The target is an archaeal DUF1874 domain-containing protein.

Target sequence: MARYLLSALITPFPPTENKATFEIERISLPTAKRWVEEGFVSAVGHESTASLLATLLGVEVPVNRVQVFLKPNDEALAVQFLVRLQEGQVLTLHQLVQLYDEGKIQFVLIRRLV

Starting minibinder: QNYSNKQFGRMMVQLVLDMKDTPPSEASPERYQRWKEKRQAIKDQSGGFSPAAQGDYEFFNKVVDKYFAAYEAQ

Backbone model:
């Protein structure tokens, strides 16, 4: 069972398969922080994004340019920004907290069932 | 002991988010004391912050001051 950190709400599954069933659950930031504390593999491919997620989750996030395919019983935490961010964009503390307060940063737990 | 400005920025974000996720009535005295210590550590380093980080620090202080006042008033 693999546990991935994703910087977008995506459900990639093996290209040799035609159907997959996922459970997707929106969770709180405190719950997301507890989930990452159990260990994860980063699938975050850009340094600016990894730094932003590290700041939000309070853990180091390695940059890791890997192709992820979710298999049955795999889990992923997706951090979804509901605003367009430019690659390399730096957010001030106020801007980041404002996005959080406005519900523009979503934490989504993905579990592949089948 | 010497944290970079990036590390202090992360500390500011984490403290603010913890306070937003923890109503004053739910924060233990031990947790509150640790938050005061973190705030003081950030303050002790604030003289070395860049102009952009000073703006972050000003916002941070407004949020933290409000939280501390609410905690002490309960």
């Amino acid at each position: 069972m693999a546990r991935y950190l994703l910087s977008a709400l995506i459900t990639p599954f093996p290209p040799t398969e035609n159907k997959a069933t996922f459970e997707i659950e929106r969770i709180s930031l405190p719950t997301a922080k507890r989930w990452v504390e159990e260990g994860f593999v980063s699938a975050v491919g850009h340094e600016s994004t990894a730094s932003l997620l590290a700041t939000l989750l309070g853990v180091e996030v390695p940059v890791n340019r890997v192709q992820v395919f979710l298999k049955p019983n795999d889990e992923a935490l997706a951090v979804q920004f509901l605003v367009r961010l430019q690659e390399g964009q730096v957010l001030t503390l106020h801007q980041l907290v404002q996005l959080y307060d406005e519900g523009k940063i979503q934490f989504v737990l993905i579990r592949r069932l089948v | 002991q010497n944290y970079s400005n990036k590390q202090f920025g992360r500390m500011m974000v984490q403290l603010v988010l913890d306070m937003k996720d923890t109503p004053p009535s739910e924060a233990s005295p031990e947790r509150y004391q640790r938050w005061k210590e973190k705030r003081q550590a950030i303050k002790d380093q604030s003289g070395g912050f860049s102009p952009a980080a000073q703006g972050d620090y000003e916002f941070f202080n407004k949020v933290v001051d409000k939280y501390f006042a609410a905690y002490e008033a309960q």

The structures described here are computed, and so is every verdict on whether binding rises or falls; none has been checked by experiment.

The first variant, S4T, is expected to hurt binding. Binder position 4 lies in helix 1 and makes no lasting contact with the target as either serine or threonine. Further along the helix, the binder's R10 loses its hydrogen bonds to the target's S51 and T55. That may account for the decline, though the contacts do not show how an added methyl group would cause it. The starting design stays in place.

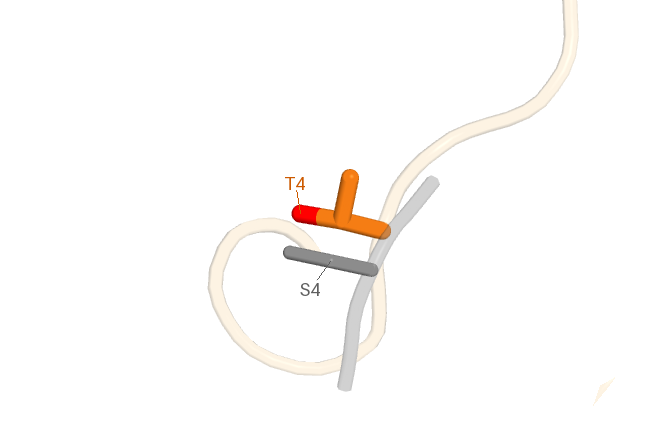
The binder's S4T swap has no target residue near enough to draw; in the close-ups, the old side chain is gray, the new one orange and target residues blue. The close-ups each come from a single predicted structure, whose polar contacts are dashed; a bond that most other predictions lack is treated as absent in the text.

L17W brings a large predicted loss. The binder's L17, in helix 1, rests against the target's L29 and Y100. Tryptophan keeps those partners and also reaches L56, L96 and V97, but the binder's R10 loses its hydrogen bonds to S51 and T55, and its D21 leaves the target's P30. The bulky ring probably finds room at its neighbors' expense, so touching more of the target need not mean fitting it better.

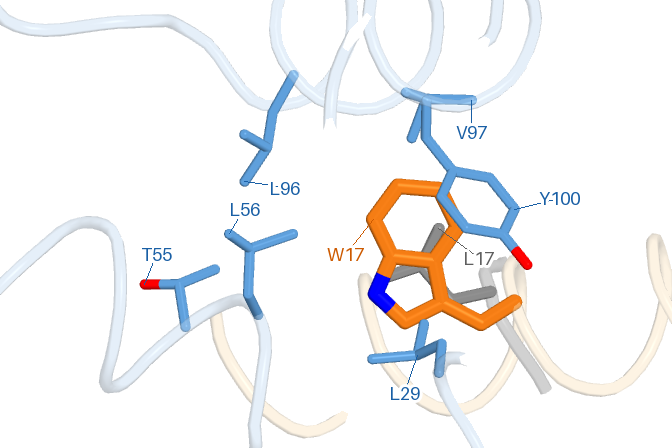
L17W on the binder, with target residues L29, T55, L56, L96, V97 and Y100.

D21K is predicted to diminish binding sharply. In helix 1, the binder's D21 lies against the target's P30 and hydrogen bonds to Y100, a natural pairing for a carboxylate and a tyrosine hydroxyl. Lysine still touches P30, but its charged amine cannot accept a hydrogen bond, and the link to Y100 disappears. The binder's L17 also slips off the target's L29, and R10 loses its bonds to S51 and T55.

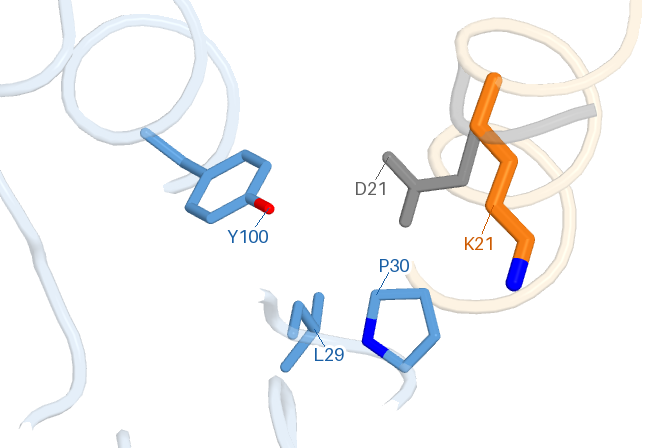
D21K on the binder, with target residues L29, P30 and Y100.

G48S is expected to help. Neither glycine nor serine at this position in binder helix 2 has a steady contact with the target, so the interface offers no explanation. Serine restricts the backbone more than glycine does and might steady the binder's fold, but that is an inference. The swap is carried forward, and this variant becomes the best design so far.

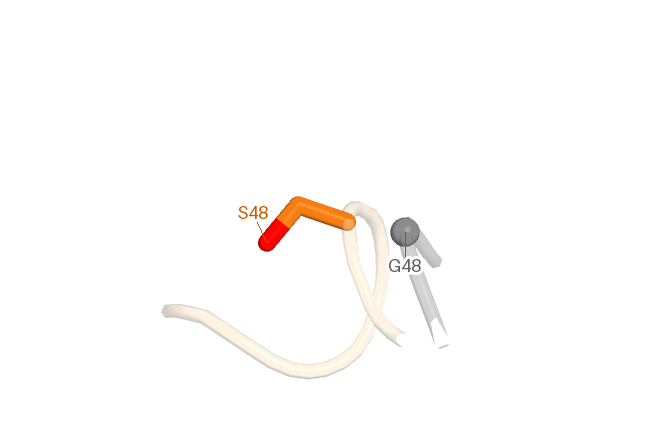
G48S on the binder, with no target residue close enough to show.

Making D56I and F59L together gives a large predicted loss. Both positions are in binder helix 3, where D56 hydrogen bonds to the backbone of the target's L93 and F59 lies across the target's L93, H94 and V97. Isoleucine cannot form that side-chain bond, and leucine offers less surface than an aromatic ring. The variant has no reliably modelled placement on the target, so its contacts cannot be read, and the blame cannot be divided between the swaps.

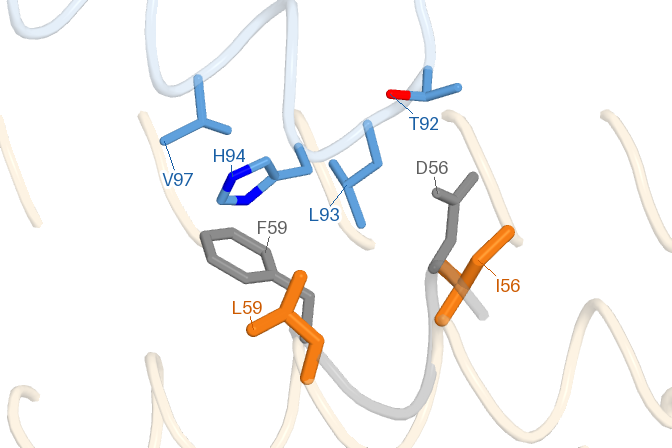
D56I and F59L on the binder, with target residues T92, L93, H94 and V97.

R10M is expected to hurt badly. From helix 1, the binder's R10 packs against the target's T55, hydrogen bonds to it and forms a salt bridge with the target's E60. Methionine lies against A54 and T55, replacing the greasy part of arginine but not its charged tip. Contacts shift elsewhere too: the binder's F60 settles against the target's L93 and V97, while its D56 loses the backbone bond to L93. This polar patch of the target seems to need more than nonpolar contact.

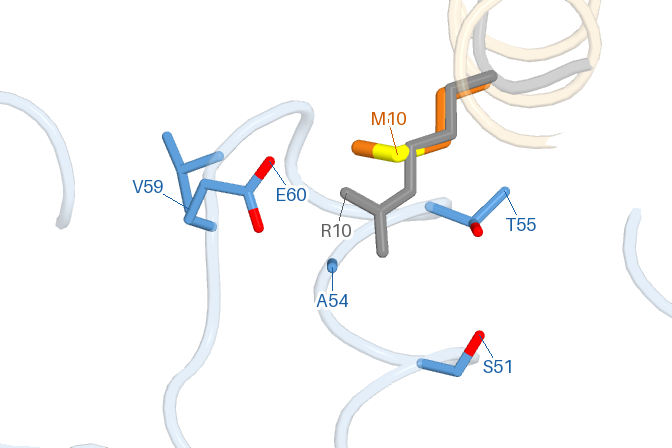
R10M on the binder, with target residues S51, A54, T55, V59 and E60.

With D21P, the predicted loss is large. The binder's aspartate touches the target's P30 and Y100 and hydrogen bonds to the tyrosine, whereas proline holds no steady contact at all. The nearby salt bridge from the binder's D18 to the target's K33 also goes. Proline lacks a backbone NH and may distort the helix, but it shares a simpler shortcoming with lysine: neither keeps the bond to Y100.

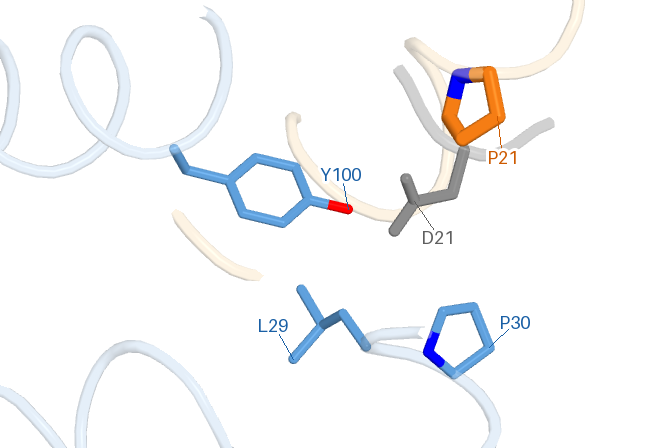
D21P on the binder, with target residues L29, P30 and Y100.

The combination of K20Y and F59M is predicted to diminish binding. The binder's K20, in helix 1, lies along the target's V97 and D101 and forms a salt bridge with the latter. Tyrosine touches the same residues without the charge pairing. At binder position 59, methionine retains phenylalanine's contacts with the target's L93, H94 and V97. The missing salt bridge is the visible change, although trading a rigid ring for a flexible chain could contribute as well.

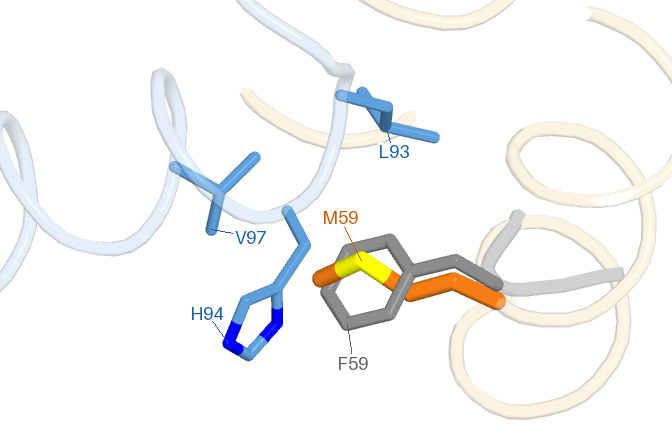
F59M on the binder, with target residues L93, H94 and V97.

S4T, now made on the design carrying G48S, leaves predicted binding about the same. Binder position 4 again has no steady partner on the target, and this time no contacts are lost elsewhere. The earlier decline therefore looks dependent on context, and is weak evidence that serine is needed here. The swap is not kept.

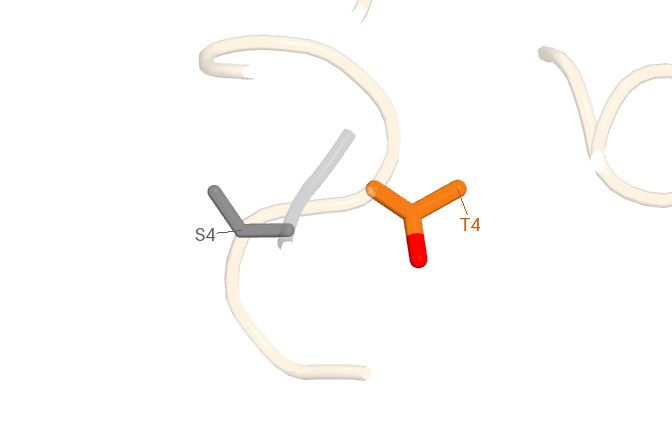
S4T on the binder carrying G48S, with no target residue within drawing range.

K20I with D56I is expected to hurt considerably. Isoleucine at binder position 20 touches the target's Y100 and D101 but gives up V97 and the salt bridge. At binder position 56, isoleucine only grazes the target's L93 and loses the bond to its backbone. Contacts along helix 1 rearrange, with the binder's V13 moving from the target's L96 to V97. Each swap removes a polar interaction, and either or both could be responsible.

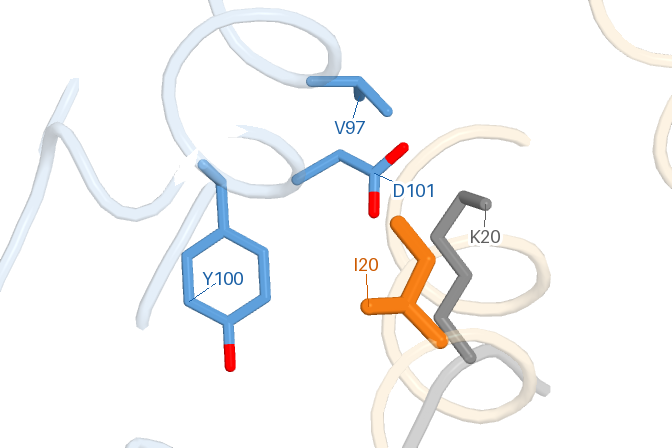
K20I on the binder, with target residues V97, Y100 and D101.

L17A is predicted to diminish binding greatly. Alanine still touches the target's L29 and Y100, as leucine does, but the binder shifts on the target. Its K20 and D21 find new hydrogen bonds to the target's backbone, while R10 loses its links to T55 and E60, and Q14 its bond to the target's K33. Taken with the tryptophan result, this suggests that leucine works as a spacer, filling just enough room to keep the surrounding polar groups aligned.

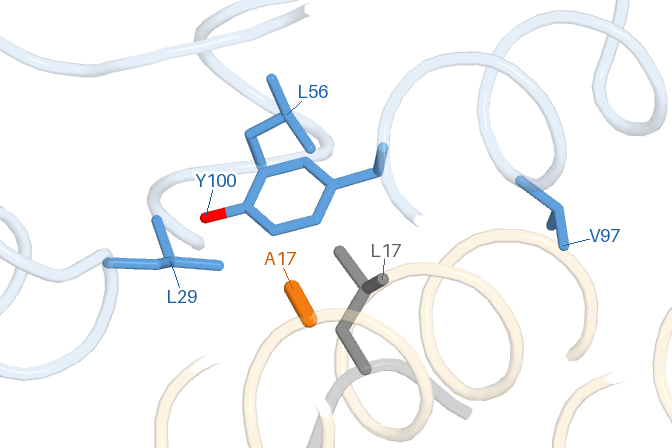
L17A on the binder, with target residues L29, L56, V97 and Y100.

A large predicted loss follows from K20T. The binder's long lysine lies against the target's V97 and pairs with D101, while the short, neutral threonine only brushes D101. With no accompanying swap, the cost can be assigned to position 20. Reach and positive charge probably both matter, which fits the declines in the variants containing tyrosine or isoleucine here.

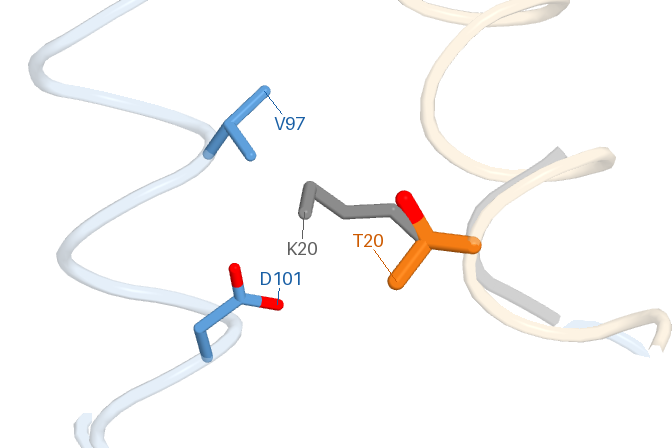
K20T on the binder, with target residues V97 and D101.

V13Y is expected to hurt severely. The binder's V13, in helix 1, nestles among the target's T55, L93 and L96. Tyrosine keeps these contacts and adds hydrogen bonds to the backbone of the target's L91 and L93, while the binder's R10 loses its bond to T55. The new bonds apparently cannot pay for accommodating a large ring in a space that suits valine.

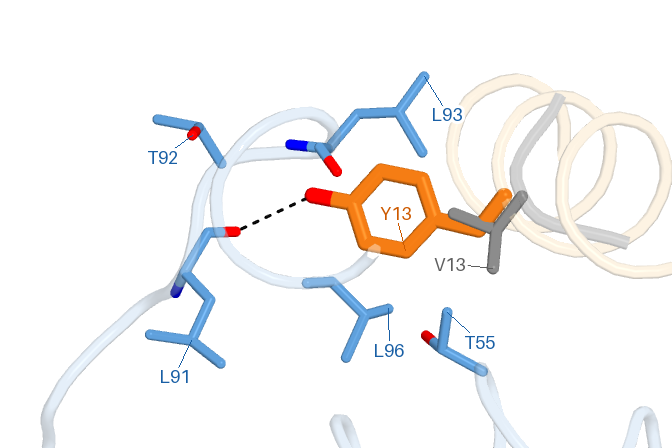
V13Y on the binder, with target residues T55, L91, T92, L93 and L96.

V13L gives a predicted loss, though a milder one than tyrosine. Leucine retains valine's contacts with the target's T55, L93 and L96 and extends to its L56, while the binder's D21 stops packing against Y100. The side chain is still hydrophobic, so size and shape are the likely problem. Even one extra carbon, with different branching, seems to be unwelcome.

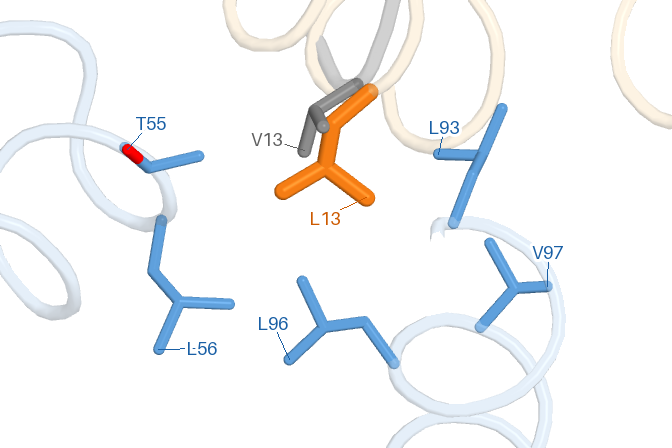
V13L on the binder, with target residues T55, L56, L93, L96 and V97.

Together, L17I and F59L are predicted to diminish binding steeply. Isoleucine at binder position 17 keeps the target's Y100 but misses L29, and leucine at binder position 59 keeps L93 and H94 but misses V97. The binder's Q14 also loses touch with the target's G58. Both swaps look conservative, yet each uncovers part of a hydrophobic surface, and their separate costs are unknown.

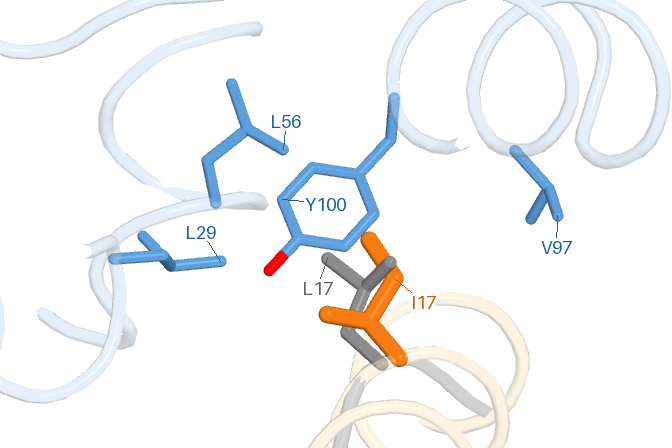
L17I on the binder, with target residues L29, L56, V97 and Y100.

For F60R, the result is a large predicted loss. The binder's F60, in helix 3, makes only glancing contact with the target's L93, and with arginine there the complex has no dependable modelled arrangement. So slight an original contact does not explain the outcome. A long, charged side chain may be poorly tolerated beside this hydrophobic patch, or it may disturb the binder's own packing.

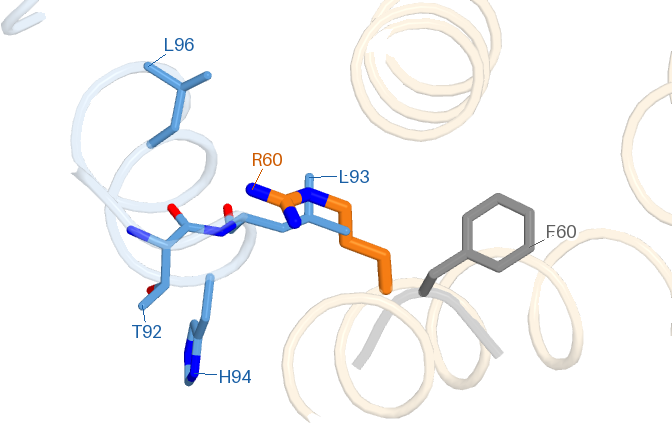
F60R, with the variant laid onto the earlier design's pose, beside target residues T92, L93, H94 and L96.

A41I with A53L is predicted to boost binding. These positions, in binder helices 2 and 3 respectively, have no steady target contact before or after. Elsewhere, the binder's K20 gains contact with the target's Y100 and its D56 with T92, while its Q14 loses hydrogen bonds to K33 and the backbone of the target's L56, along with contact with G58. The larger hydrophobic side chains may firm up the binder and adjust how it sits, but neither can be credited alone. Both are carried forward with G48S in the best design so far.

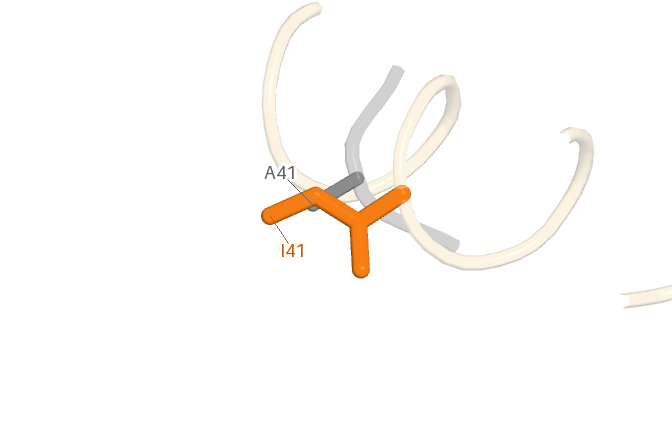
A41I on the binder, with no target residue close enough to show.

V13F with F59H is expected to hurt substantially. Phenylalanine at binder position 13 adds the target's L56 and V97 to valine's partners. Histidine at binder position 59 keeps L93 and H94 and hydrogen bonds to the latter, but lets go of V97. The binder's K6 gains a salt bridge to the target's E47, yet R10 loses its bonds to S51 and T55, and L17 leaves L29. Crowding at position 13 would agree with the tyrosine and leucine variants, though histidine may share the blame.

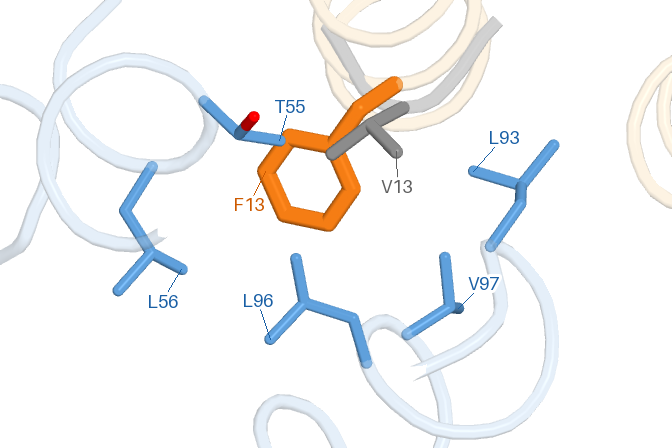
V13F on the binder, with target residues T55, L56, L93, L96 and V97.

K6A with F60S makes no real difference to predicted binding. The binder's K6, in helix 1, only skims the target's S51, and alanine has no steady contact. Serine at binder position 60 grazes L93 much as phenylalanine does. The binder's Q14 regains its bonds to the target's K33 and L56 backbone, while K20 leaves Y100. Unless the swaps offset each other, neither original side chain is essential, which suggests that the trouble with F60R comes from adding arginine more than from removing the ring. Neither swap is kept.

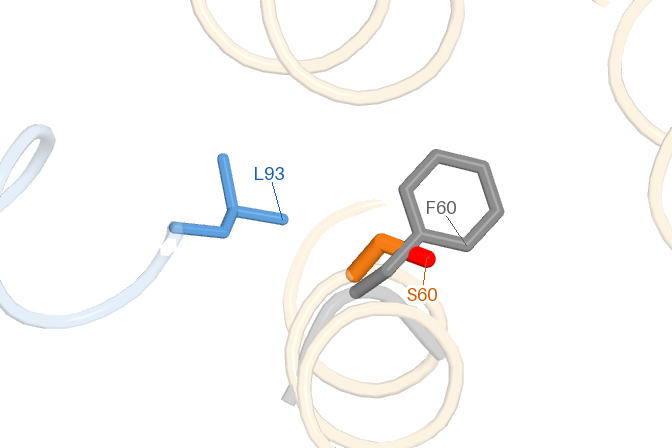
F60S on the binder, with target residue L93.

The best design overall carries A41I, G48S and A53L. It has a confidently modelled interface and a large predicted gain in binding over the start, although none of the changed residues steadily touches the target.

Final sequence: QNYSNKQFGRMMVQLVLDMKDTPPSEASPERYQRWKEKRQIIKDQSGSFSPALQGDYEFFNKVVDKYFAAYEAQ

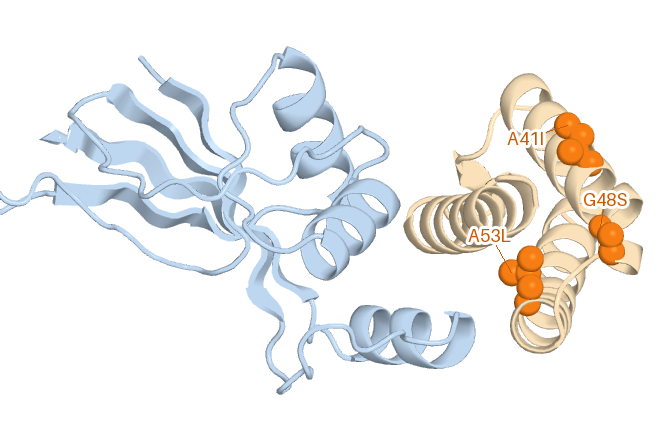
The whole final complex, with the target in pale blue, the binder in pale orange and the side chains that differ from the start as orange spheres.

On this target, the predictions favor closely fitted hydrophobic side chains flanked by specific polar ones. Binder helix 1 carries most of the interface. Position 13 calls for a small valine against the target's T55, L93 and L96, and position 17 for a leucine spanning L29 and Y100. Around them, the favored residues are arginine at 10 for the target's S51, T55 and E60, lysine at 20 for D101, and aspartate at 21 for the hydroxyl of Y100. The binder's Q14, V16 and D18 meet the target's T55 backbone, V97 and K33 respectively, but are never swapped, so their importance is untested.

In binder helix 3, the predictions favor keeping D56 bonded to the backbone of the target's L93, and F59 across L93, H94 and V97, although the evidence for both comes only from paired swaps. They argue against enlarging position 13, changing the size of 17, removing the polar groups at 10, 20 or 21, and placing arginine at 60. Extra contacts from a bulkier interface residue are no guarantee of improvement, and the predicted gains here come from changes away from the contact surface that leave the interface side chains in place.